Biochemist: The target is the sulfur reduction protein DsrE from Chloroflexota: MESVLMLINSAPSSVNTQRAGQLARTLHEQGQAVSLFLLQDGVLAALKDEAALRDLPREIACYALSEDLTLRGFTPLKVREQVQVANYTRLVALFDQHTRVIGAL

The starting minibinder is: QEDLEELKKIVEEELEKEAEKLEKSGNPSKADEEKLMILLYLRKMLRKYLKRGEITEEEEEEIYEVFREYMELKEKWEKSQ

Predicted starting complex, target first:
């Protein structure tokens, strides 16, 4: 089974984030293990008030970079419970744990 | 293949340095994060190509282009400090 790590660095309202969400759903429906890693402006999709990416299956793991949340003035209390706040050590591990990495570089 | 092994060694050394820098920083820059992502991508692809034992001309061009992008980010960042 393929495993895919998707890097999302665009704001929740962007076409890129919407397309990433659609792709994640499609890959999941095809039987692939999918994880999302939110960084830069992408961490805004992790916030409790944000609707983007909420429709995805719960089996899709979602991470948000703590450093980028802090830079934008958000504490972990503002992050949805389903999203894991992660550091750079976790990001490095996730690269090794997935067969493919796609997204904004 | 010796060139790719040497590039992999360079990428792994740079990755260790950048990861340590980011872990010690309380306010990492966007450029530092981009450098880490590029190095992780390069390491993953170099491991894949070396394990496979062959690389297409297109794959080789991509690897060196991405490495050049890393070096440009590194140079730009050093000038701004």
């Amino acid at each position: 089974m393929e495993s895919v790590l998707m890097l999302i660095n665009s704001a929740p309202s962007s076409v890129n984030t919407q397309r990433a969400g659609q792709l994640a759903r499609t890959l999941h429906e095809q039987g692939q293990a999918v994880s999302l890693f939110l960084l830069q402006d992408g961490v805004l999709a992790a916030l409790k008030d944000e609707a983007a990416l909420r429709d995805l299956p719960r089996e899709i793991a979602c991470y948000a970079l703590s450093e980028d949340l802090t830079l934008r003035g958000f504490t972990p209390l503002k992050v949805r419970e389903q999203v894991q706040v992660a550091n750079y050590t976790r990001l490095v591990a996730l690269f090794d744990q997935h067969t493919r990495v796609i997204g904004a570089l | 293949q010796e060139d790719l092994e040497e590039l992999k060694k360079i990428v792994e050394e740079e990755l260790e340095k950048e990861a340590e820098k980011l872990e010690k920083s309380g306010n990492p820059s966007k450029a530092d994060e981009e450098k880490l992502m590029i190095l992780l991508y390069l390491r993953k692809m170099l491991r894949k190509y070396l394990k496979r034992g062959e690389i297409t001309e297109e794959e080789e061009e991509e690897i060196y282009e991405v490495f050049r992008e890393y070096m440009e980010l590194k140079e730009k960042w050093e000038k701004s400090q």

Structural biologist: Everything said here about structures and binding comes from computational prediction, not measurement.

Biochemist: The first candidate has aspartate in place of both Glu33 and Glu34, and glycine in place of Leu40. What do the originals touch?

Structural biologist: Glu33 hydrogen-bonds to and rests against the target's Tyr88, near its like-charged Asp68. Glu34 has no stable partner, and Leu40 covers the target's Val92 and Phe95. The edits are predicted to weaken binding, and no reliable complex emerges. Glycine removes a hydrophobic side chain and can destabilize helices, but any of these edits could contribute.

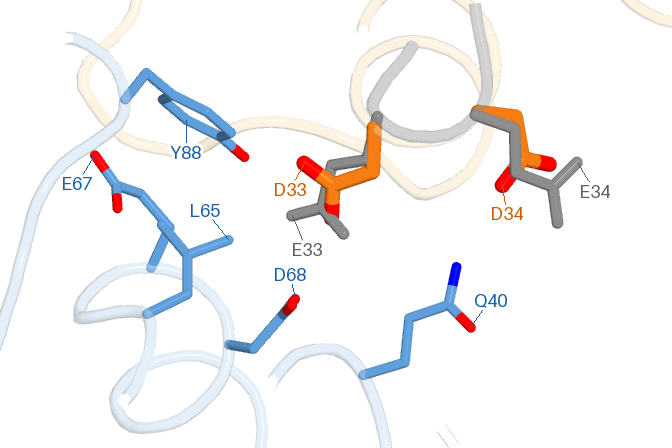
Aspartates at binder positions 33 and 34, overlaid on the earlier pose near the target's Gln40, Asp68 and Tyr88, with old side chains gray, new ones orange and target residues blue. Dashes in these pictures mark polar contacts in a single prediction; some don't hold up in repeat predictions, and the text doesn't count them.

Biochemist: What about serine in place of Glu23?

Structural biologist: Glu23 hydrogen-bonds to the target's Thr89. Predicted affinity is essentially unchanged. The shorter serine only grazes Thr89, so that bond seems dispensable.

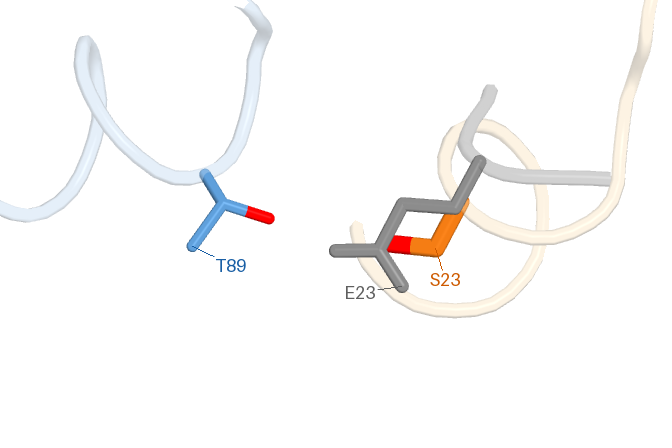
Serine in place of Glu23, beside the target's Thr89.

Biochemist: And serine in place of Leu22?

Structural biologist: Leu22 leans on the target's Tyr88. This candidate scores below the starting design, with its placement uncertain. A small polar side chain probably cannot cover the aromatic ring as leucine does.

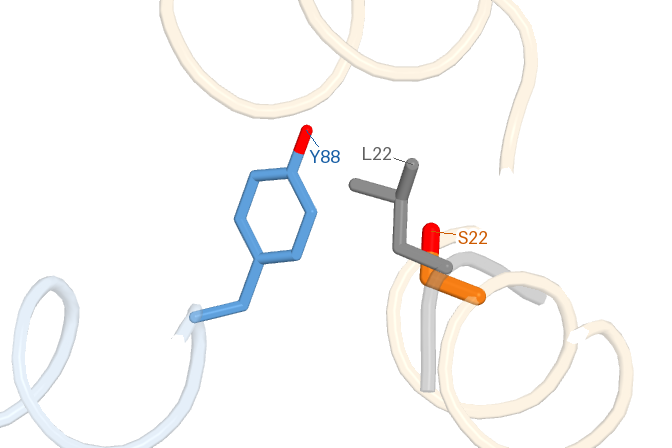
Serine in place of Leu22, beside the target's Tyr88.

Biochemist: What does phenylalanine in place of Ala19 do?

Structural biologist: Ala19, in the first helix, makes no lasting contact. The edit is predicted to boost binding greatly, giving the best design so far. The ring nestles against the target's Tyr88, Thr89 and Val92, apparently burying surface that alanine cannot reach. The binder's Lys30 also gains a backbone hydrogen bond with the target's Gln40, while Glu23 loses its bond to Thr89.

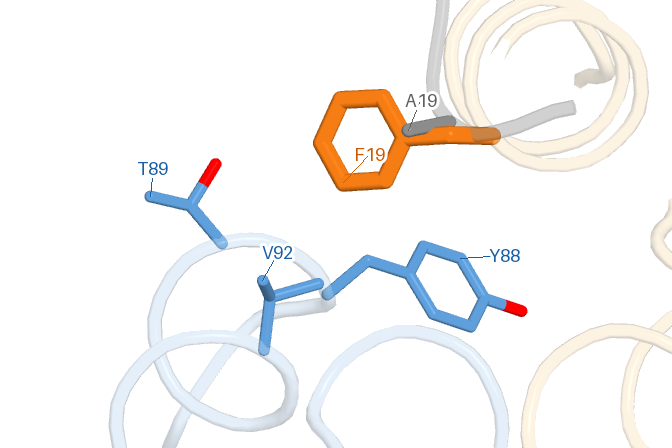
Phenylalanine in place of Ala19, with the target's Tyr88, Thr89 and Val92.

Biochemist: Keeping Phe19, what about glutamine in place of Glu33?

Structural biologist: Glu33 still meets the target's Tyr88, close to the negative Asp68. Predicted affinity decreases sharply. Glutamine hydrogen-bonds to the target's Gln40, Asp68 and Tyr88, but stops packing against that ring. The binder's Phe19 also loses the target's Thr89, and Lys30 its backbone bond. Relieving an apparent repulsion may disturb the surrounding fit.

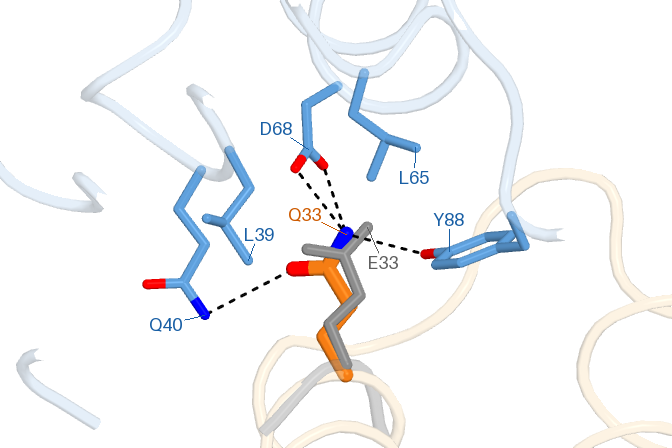
Glutamine in place of Glu33, among the target's Gln40, Asp68 and Tyr88.

Biochemist: And aspartate in place of Glu34, on its own?

Structural biologist: Glu34 only brushes the target's Gln40. This candidate ranks better and becomes the best design so far. Asp34 hydrogen-bonds to Gln40, although Lys30's backbone bond there disappears. The shorter side chain may hold its carboxylate at a more suitable distance.

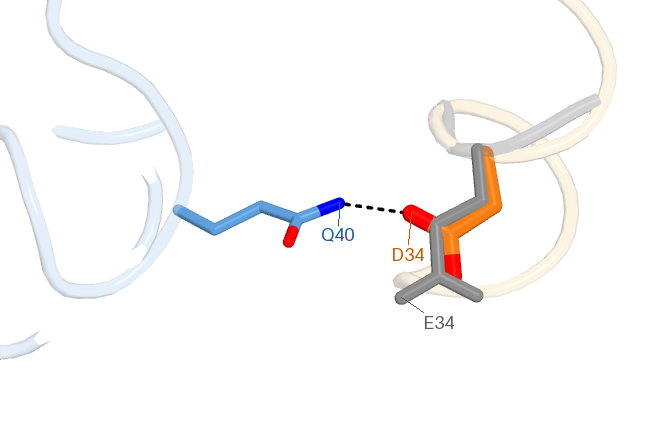
Aspartate in place of Glu34, beside the target's Gln40.

Biochemist: With Phe19 and Asp34 carried forward, how does tryptophan in place of Asn27 fare?

Structural biologist: Asn27 sits in a loop, just within reach of the target's Leu71. The edit is predicted to diminish binding severely, leaving no dependable arrangement. The bulky ring may crowd the interface or distort the loop.

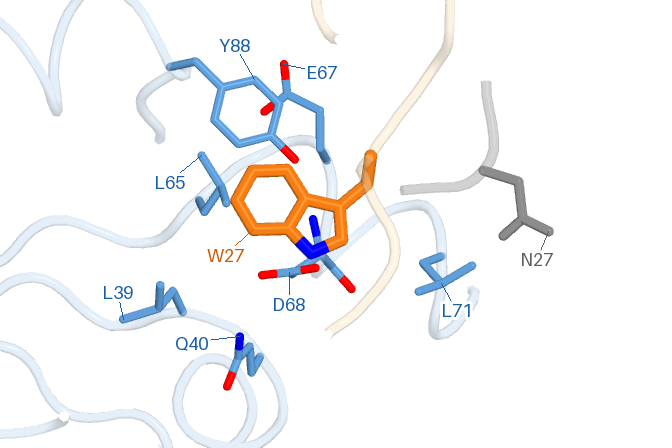
Tryptophan in place of Asn27, overlaid on the earlier pose near the target's Glu67, Asp68 and Leu71.

Biochemist: Suppose we have lysine in place of both Glu23 and Glu33, and valine in place of Ile38?

Structural biologist: Glu23 skims the target's Thr89 and Ile38 its Leu105, while Glu33 engages its Tyr88. The candidate scores far below the best design so far and has no convincing placement. Given the glutamine result, losing Glu33 is a plausible cause, though it isn't isolated here.

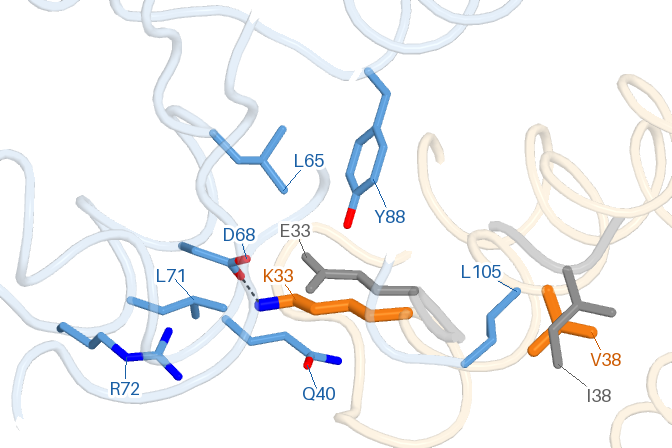
Lysine in place of Glu33 and valine in place of Ile38, near the target's Asp68, Tyr88 and Leu105.

Biochemist: What about methionine in place of Arg43?

Structural biologist: Arg43 forms a salt bridge with the target's Asp96. Predicted affinity decreases. Methionine finds no lasting partner, and a restored hydrogen bond from Glu23 to the target's Thr89 doesn't compensate. The charge pairing probably matters.

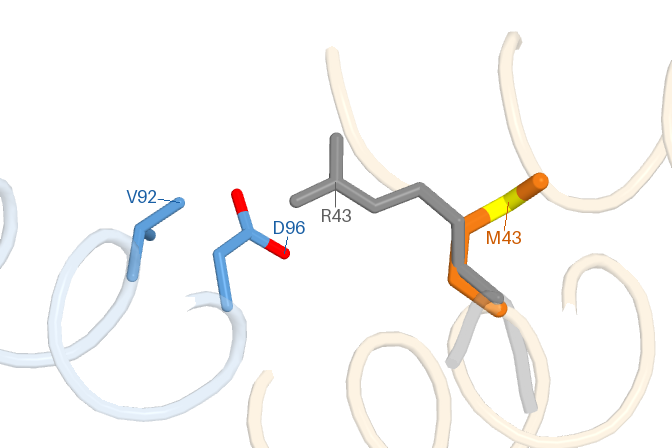
Methionine in place of Arg43, near the target's Val92 and Asp96.

Biochemist: Take tyrosine in place of Lys30, arginine in place of Glu33 and asparagine in place of Lys44.

Structural biologist: Lys30 lies against the target's Gln40, and Glu33 against its Tyr88. Lys44 hydrogen-bonds to the target backbone at Phe95 and His98 and touches Thr99 and Val101. Together the edits are predicted to weaken binding greatly, and the docking is unresolved. Asparagine may be too short for those backbone bonds, but Glu33 is gone too.

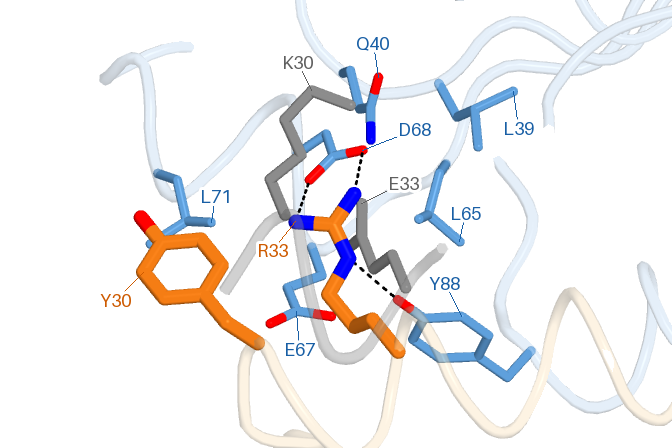
Tyrosine in place of Lys30 and arginine in place of Glu33, near the target's Gln40, Asp68 and Tyr88.

Biochemist: How about arginine in place of Phe19, methionine in place of Leu40 and isoleucine in place of Lys44?

Structural biologist: Phe19 covers the target's Tyr88, Thr89 and Val92, Leu40 its Val92 and Phe95, and Lys44 bonds to its backbone. This ranks far worse, without a trustworthy complex. Arginine brings charge to a largely hydrophobic patch, and isoleucine's side chain cannot hydrogen-bond. Either could matter, as could the methionine.

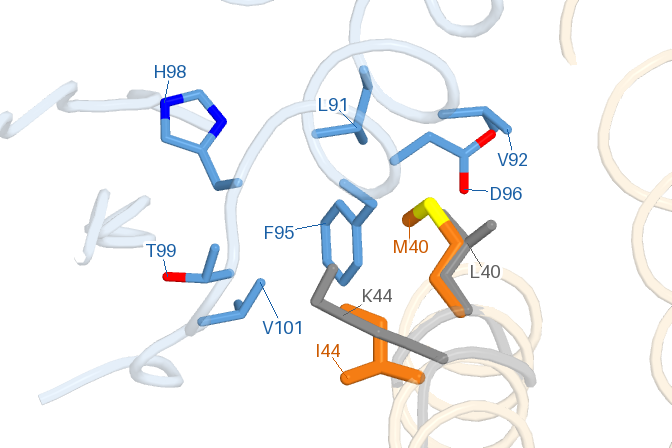
Methionine in place of Leu40 and isoleucine in place of Lys44, near the target's Val92, Phe95, His98 and Val101.

Biochemist: And phenylalanine in place of Lys21?

Structural biologist: Lys21 has no regular contact with the target. The candidate scores about level with the best design so far. Phenylalanine makes none either, and presumably a ring adds little without a surface to meet.

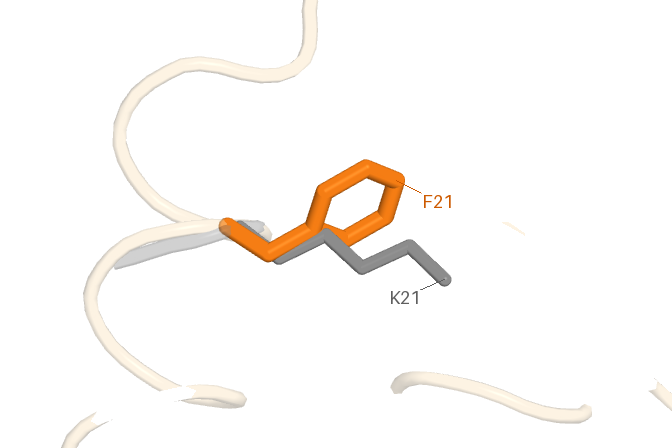
Phenylalanine in place of Lys21, with no target residue close enough to show.

Biochemist: What happens with arginine in place of Met37?

Structural biologist: Met37 rests on the target's Leu39. Predicted affinity decreases steeply, and the binder's position becomes uncertain. Burying a large charged group in these hydrophobic surroundings is probably costly.

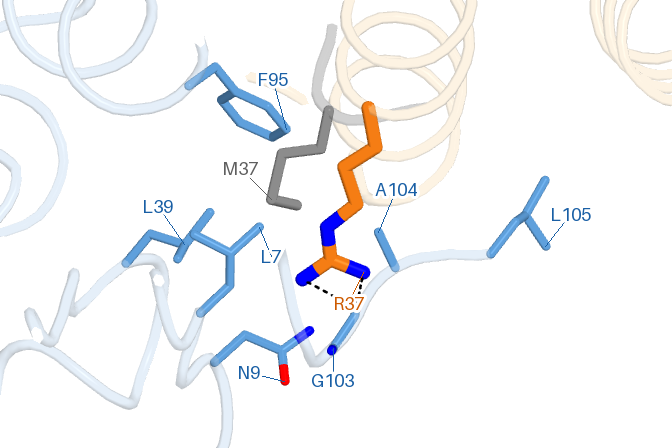
Arginine in place of Met37, near the target's Leu7, Leu39 and Phe95.

Biochemist: Consider glutamine in place of Glu23, isoleucine in place of Met37 and alanine in place of Met45.

Structural biologist: Glu23 grazes the target's Thr89, Met37 meets its Leu39, and Met45 has no consistent partner. The combination is predicted to strengthen binding and becomes the best design so far. The new residues touch much the same things, but the binder's Tyr41 now settles against the target's Leu7, Phe95 and Val101. Meanwhile Leu36 loses the target's Tyr88, and Lys44 its Thr99. Repacking around Tyr41 may explain the gain, though no single edit can be credited.

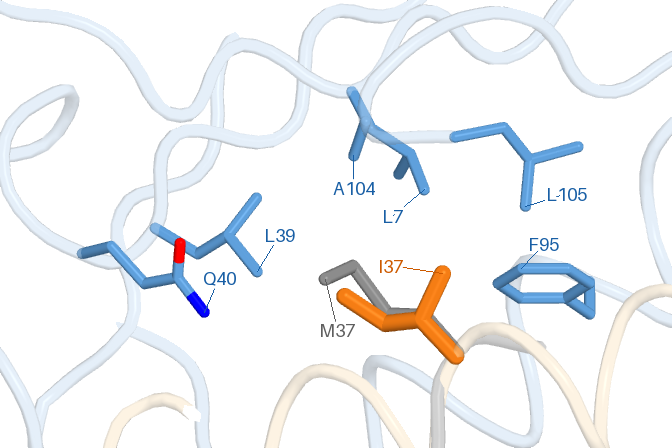
Isoleucine in place of Met37, near the target's Leu7, Leu39 and Phe95.

Biochemist: With those three retained, what about asparagine in place of Ile38?

Structural biologist: Ile38 makes only glancing contact with the target's Leu105. The candidate ranks worse. Asparagine makes a similar contact, and Leu36 even regains the target's Tyr88, so the contacts don't explain the decline. Asparagine may suit the helix less well.

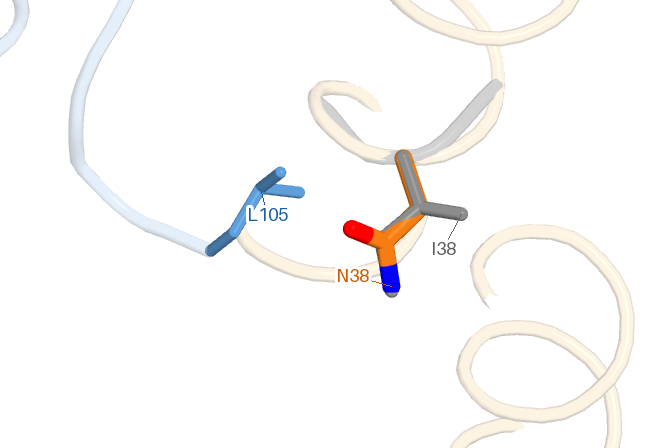
Asparagine in place of Ile38, beside the target's Leu105.

Biochemist: And phenylalanine in place of Ile37, glutamate in place of Lys44 and asparagine in place of Arg47?

Structural biologist: Ile37 sits against the target's Leu39, Lys44 bonds to its backbone at Phe95 and His98, and Arg47 pairs with its Asp96. These edits are predicted to diminish binding greatly, with no credible docking. Losing positive charges and adding a negative one near Asp96 is likely unfavorable, and the ring might also crowd its neighbors.

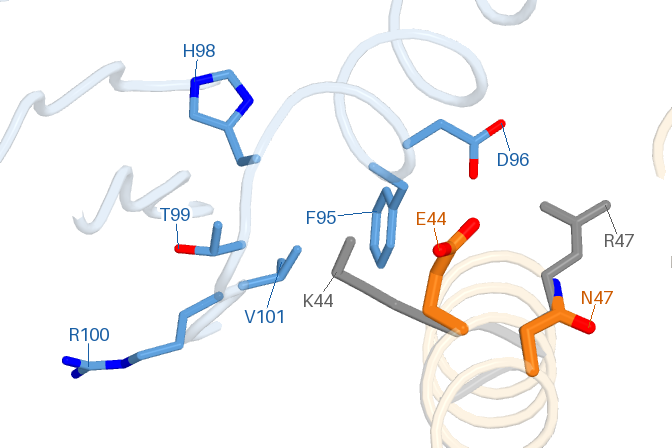
Glutamate in place of Lys44 and asparagine in place of Arg47, overlaid on the earlier pose near the target's Phe95, Asp96 and His98.

Biochemist: What about alanine in place of Lys79?

Structural biologist: Lys79, in the third helix, doesn't engage the target. Predicted affinity holds about steady. Alanine stays clear too, so this position seems unimportant to the interface.

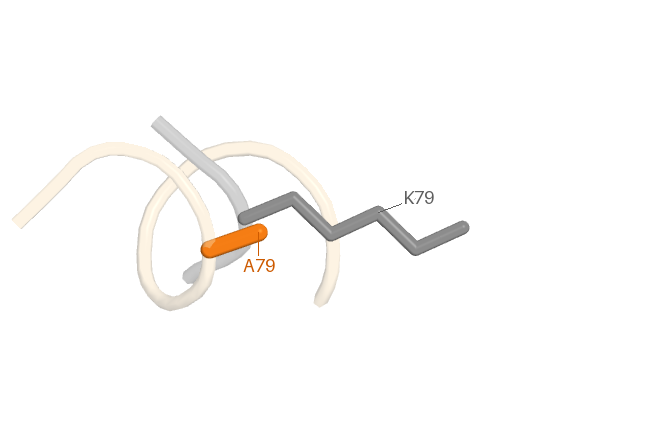
Alanine in place of Lys79, with no target residue near enough to draw.

Biochemist: And asparagine in place of Lys30?

Structural biologist: Lys30 lies along the target's Gln40. The candidate ranks about the same, so lysine stays. Asparagine keeps that contact and adds a backbone hydrogen bond. Elsewhere, Ile37 gains the target's Leu7, while Tyr41 loses Leu7 and Ile102. These shifts may cancel out.

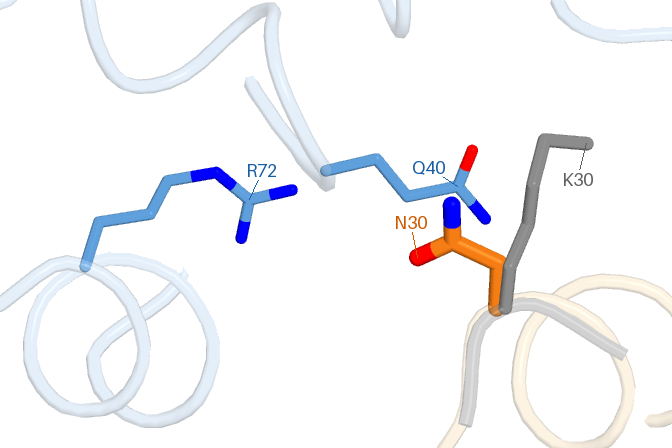
Asparagine in place of Lys30, near the target's Gln40 and Arg72.

Biochemist: What does arginine in place of Glu33 do alone?

Structural biologist: Glu33 now hydrogen-bonds to the target's Gln40 and Tyr88 and packs against that ring, still near Asp68. The candidate scores far below the best design so far. Arginine forms a salt bridge with Asp68 and still touches Tyr88, but loses those hydrogen bonds. The binder's Lys30 and Asp34 also lose the target's Gln40, and Ile37 its Leu39. As with glutamine, a locally attractive pairing seems to come at the expense of neighboring contacts.

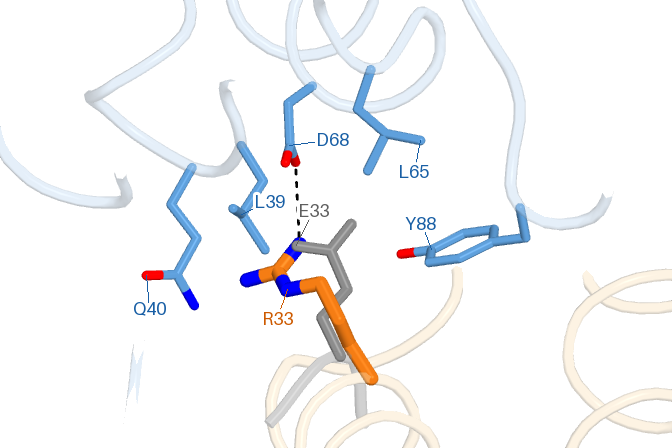
Arginine in place of Glu33, among the target's Gln40, Asp68 and Tyr88.

Biochemist: Which design is best overall?

Structural biologist: The one carrying Phe19, Gln23, Asp34, Ile37 and Ala45. Its interface is confidently modelled, and its predicted affinity is far above the start's: QEDLEELKKIVEEELEKEFEKLQKSGNPSKADEDKLIILLYLRKALRKYLKRGEITEEEEEEIYEVFREYMELKEKWEKSQ

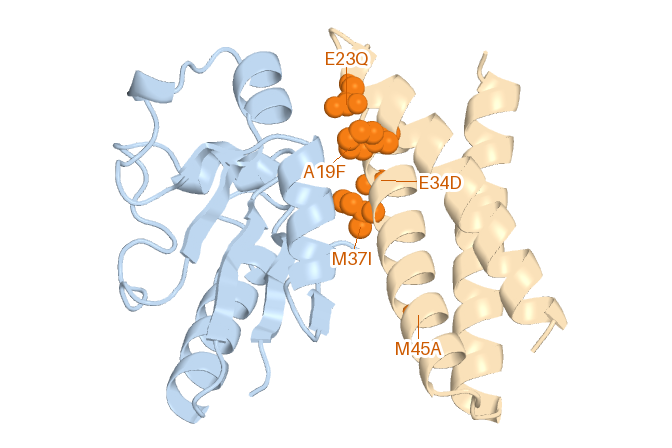
The final complex, with the target pale blue, the binder pale orange and side chains that differ from the start as orange spheres.

Biochemist: So what does this target want from a binder?

Structural biologist: The predictions favor hydrophobic cover for the target's Tyr88, Val92 and Phe95, supplied by the binder's Phe19, Leu22 and Leu40. The aromatic ring at 19 brings the largest gain. An aliphatic residue at binder position 37 suits the target's Leu39. Beside it, Tyr41 lies against the target's Leu7, Phe95, Val101, Ile102 and Leu105 and hydrogen-bonds to the backbone of Ile102 and Gly103, though it is never edited.

Among polar contacts, they favor the binder's Glu33 for the target's Gln40 and Tyr88, and Asp34 for Gln40. Arg43 and Arg47 pair with the target's Asp96, and Lys44 reaches the backbone nearby, although positions 44 and 47 change only alongside other edits.

They disfavor replacing Glu33 merely because the target's Asp68 is close, removing the charge at binder position 43, and placing tryptophan at 27, arginine at 37, serine at 22 or asparagine at 38. The single edits at 21, 23, 30 and 79 make little predicted difference.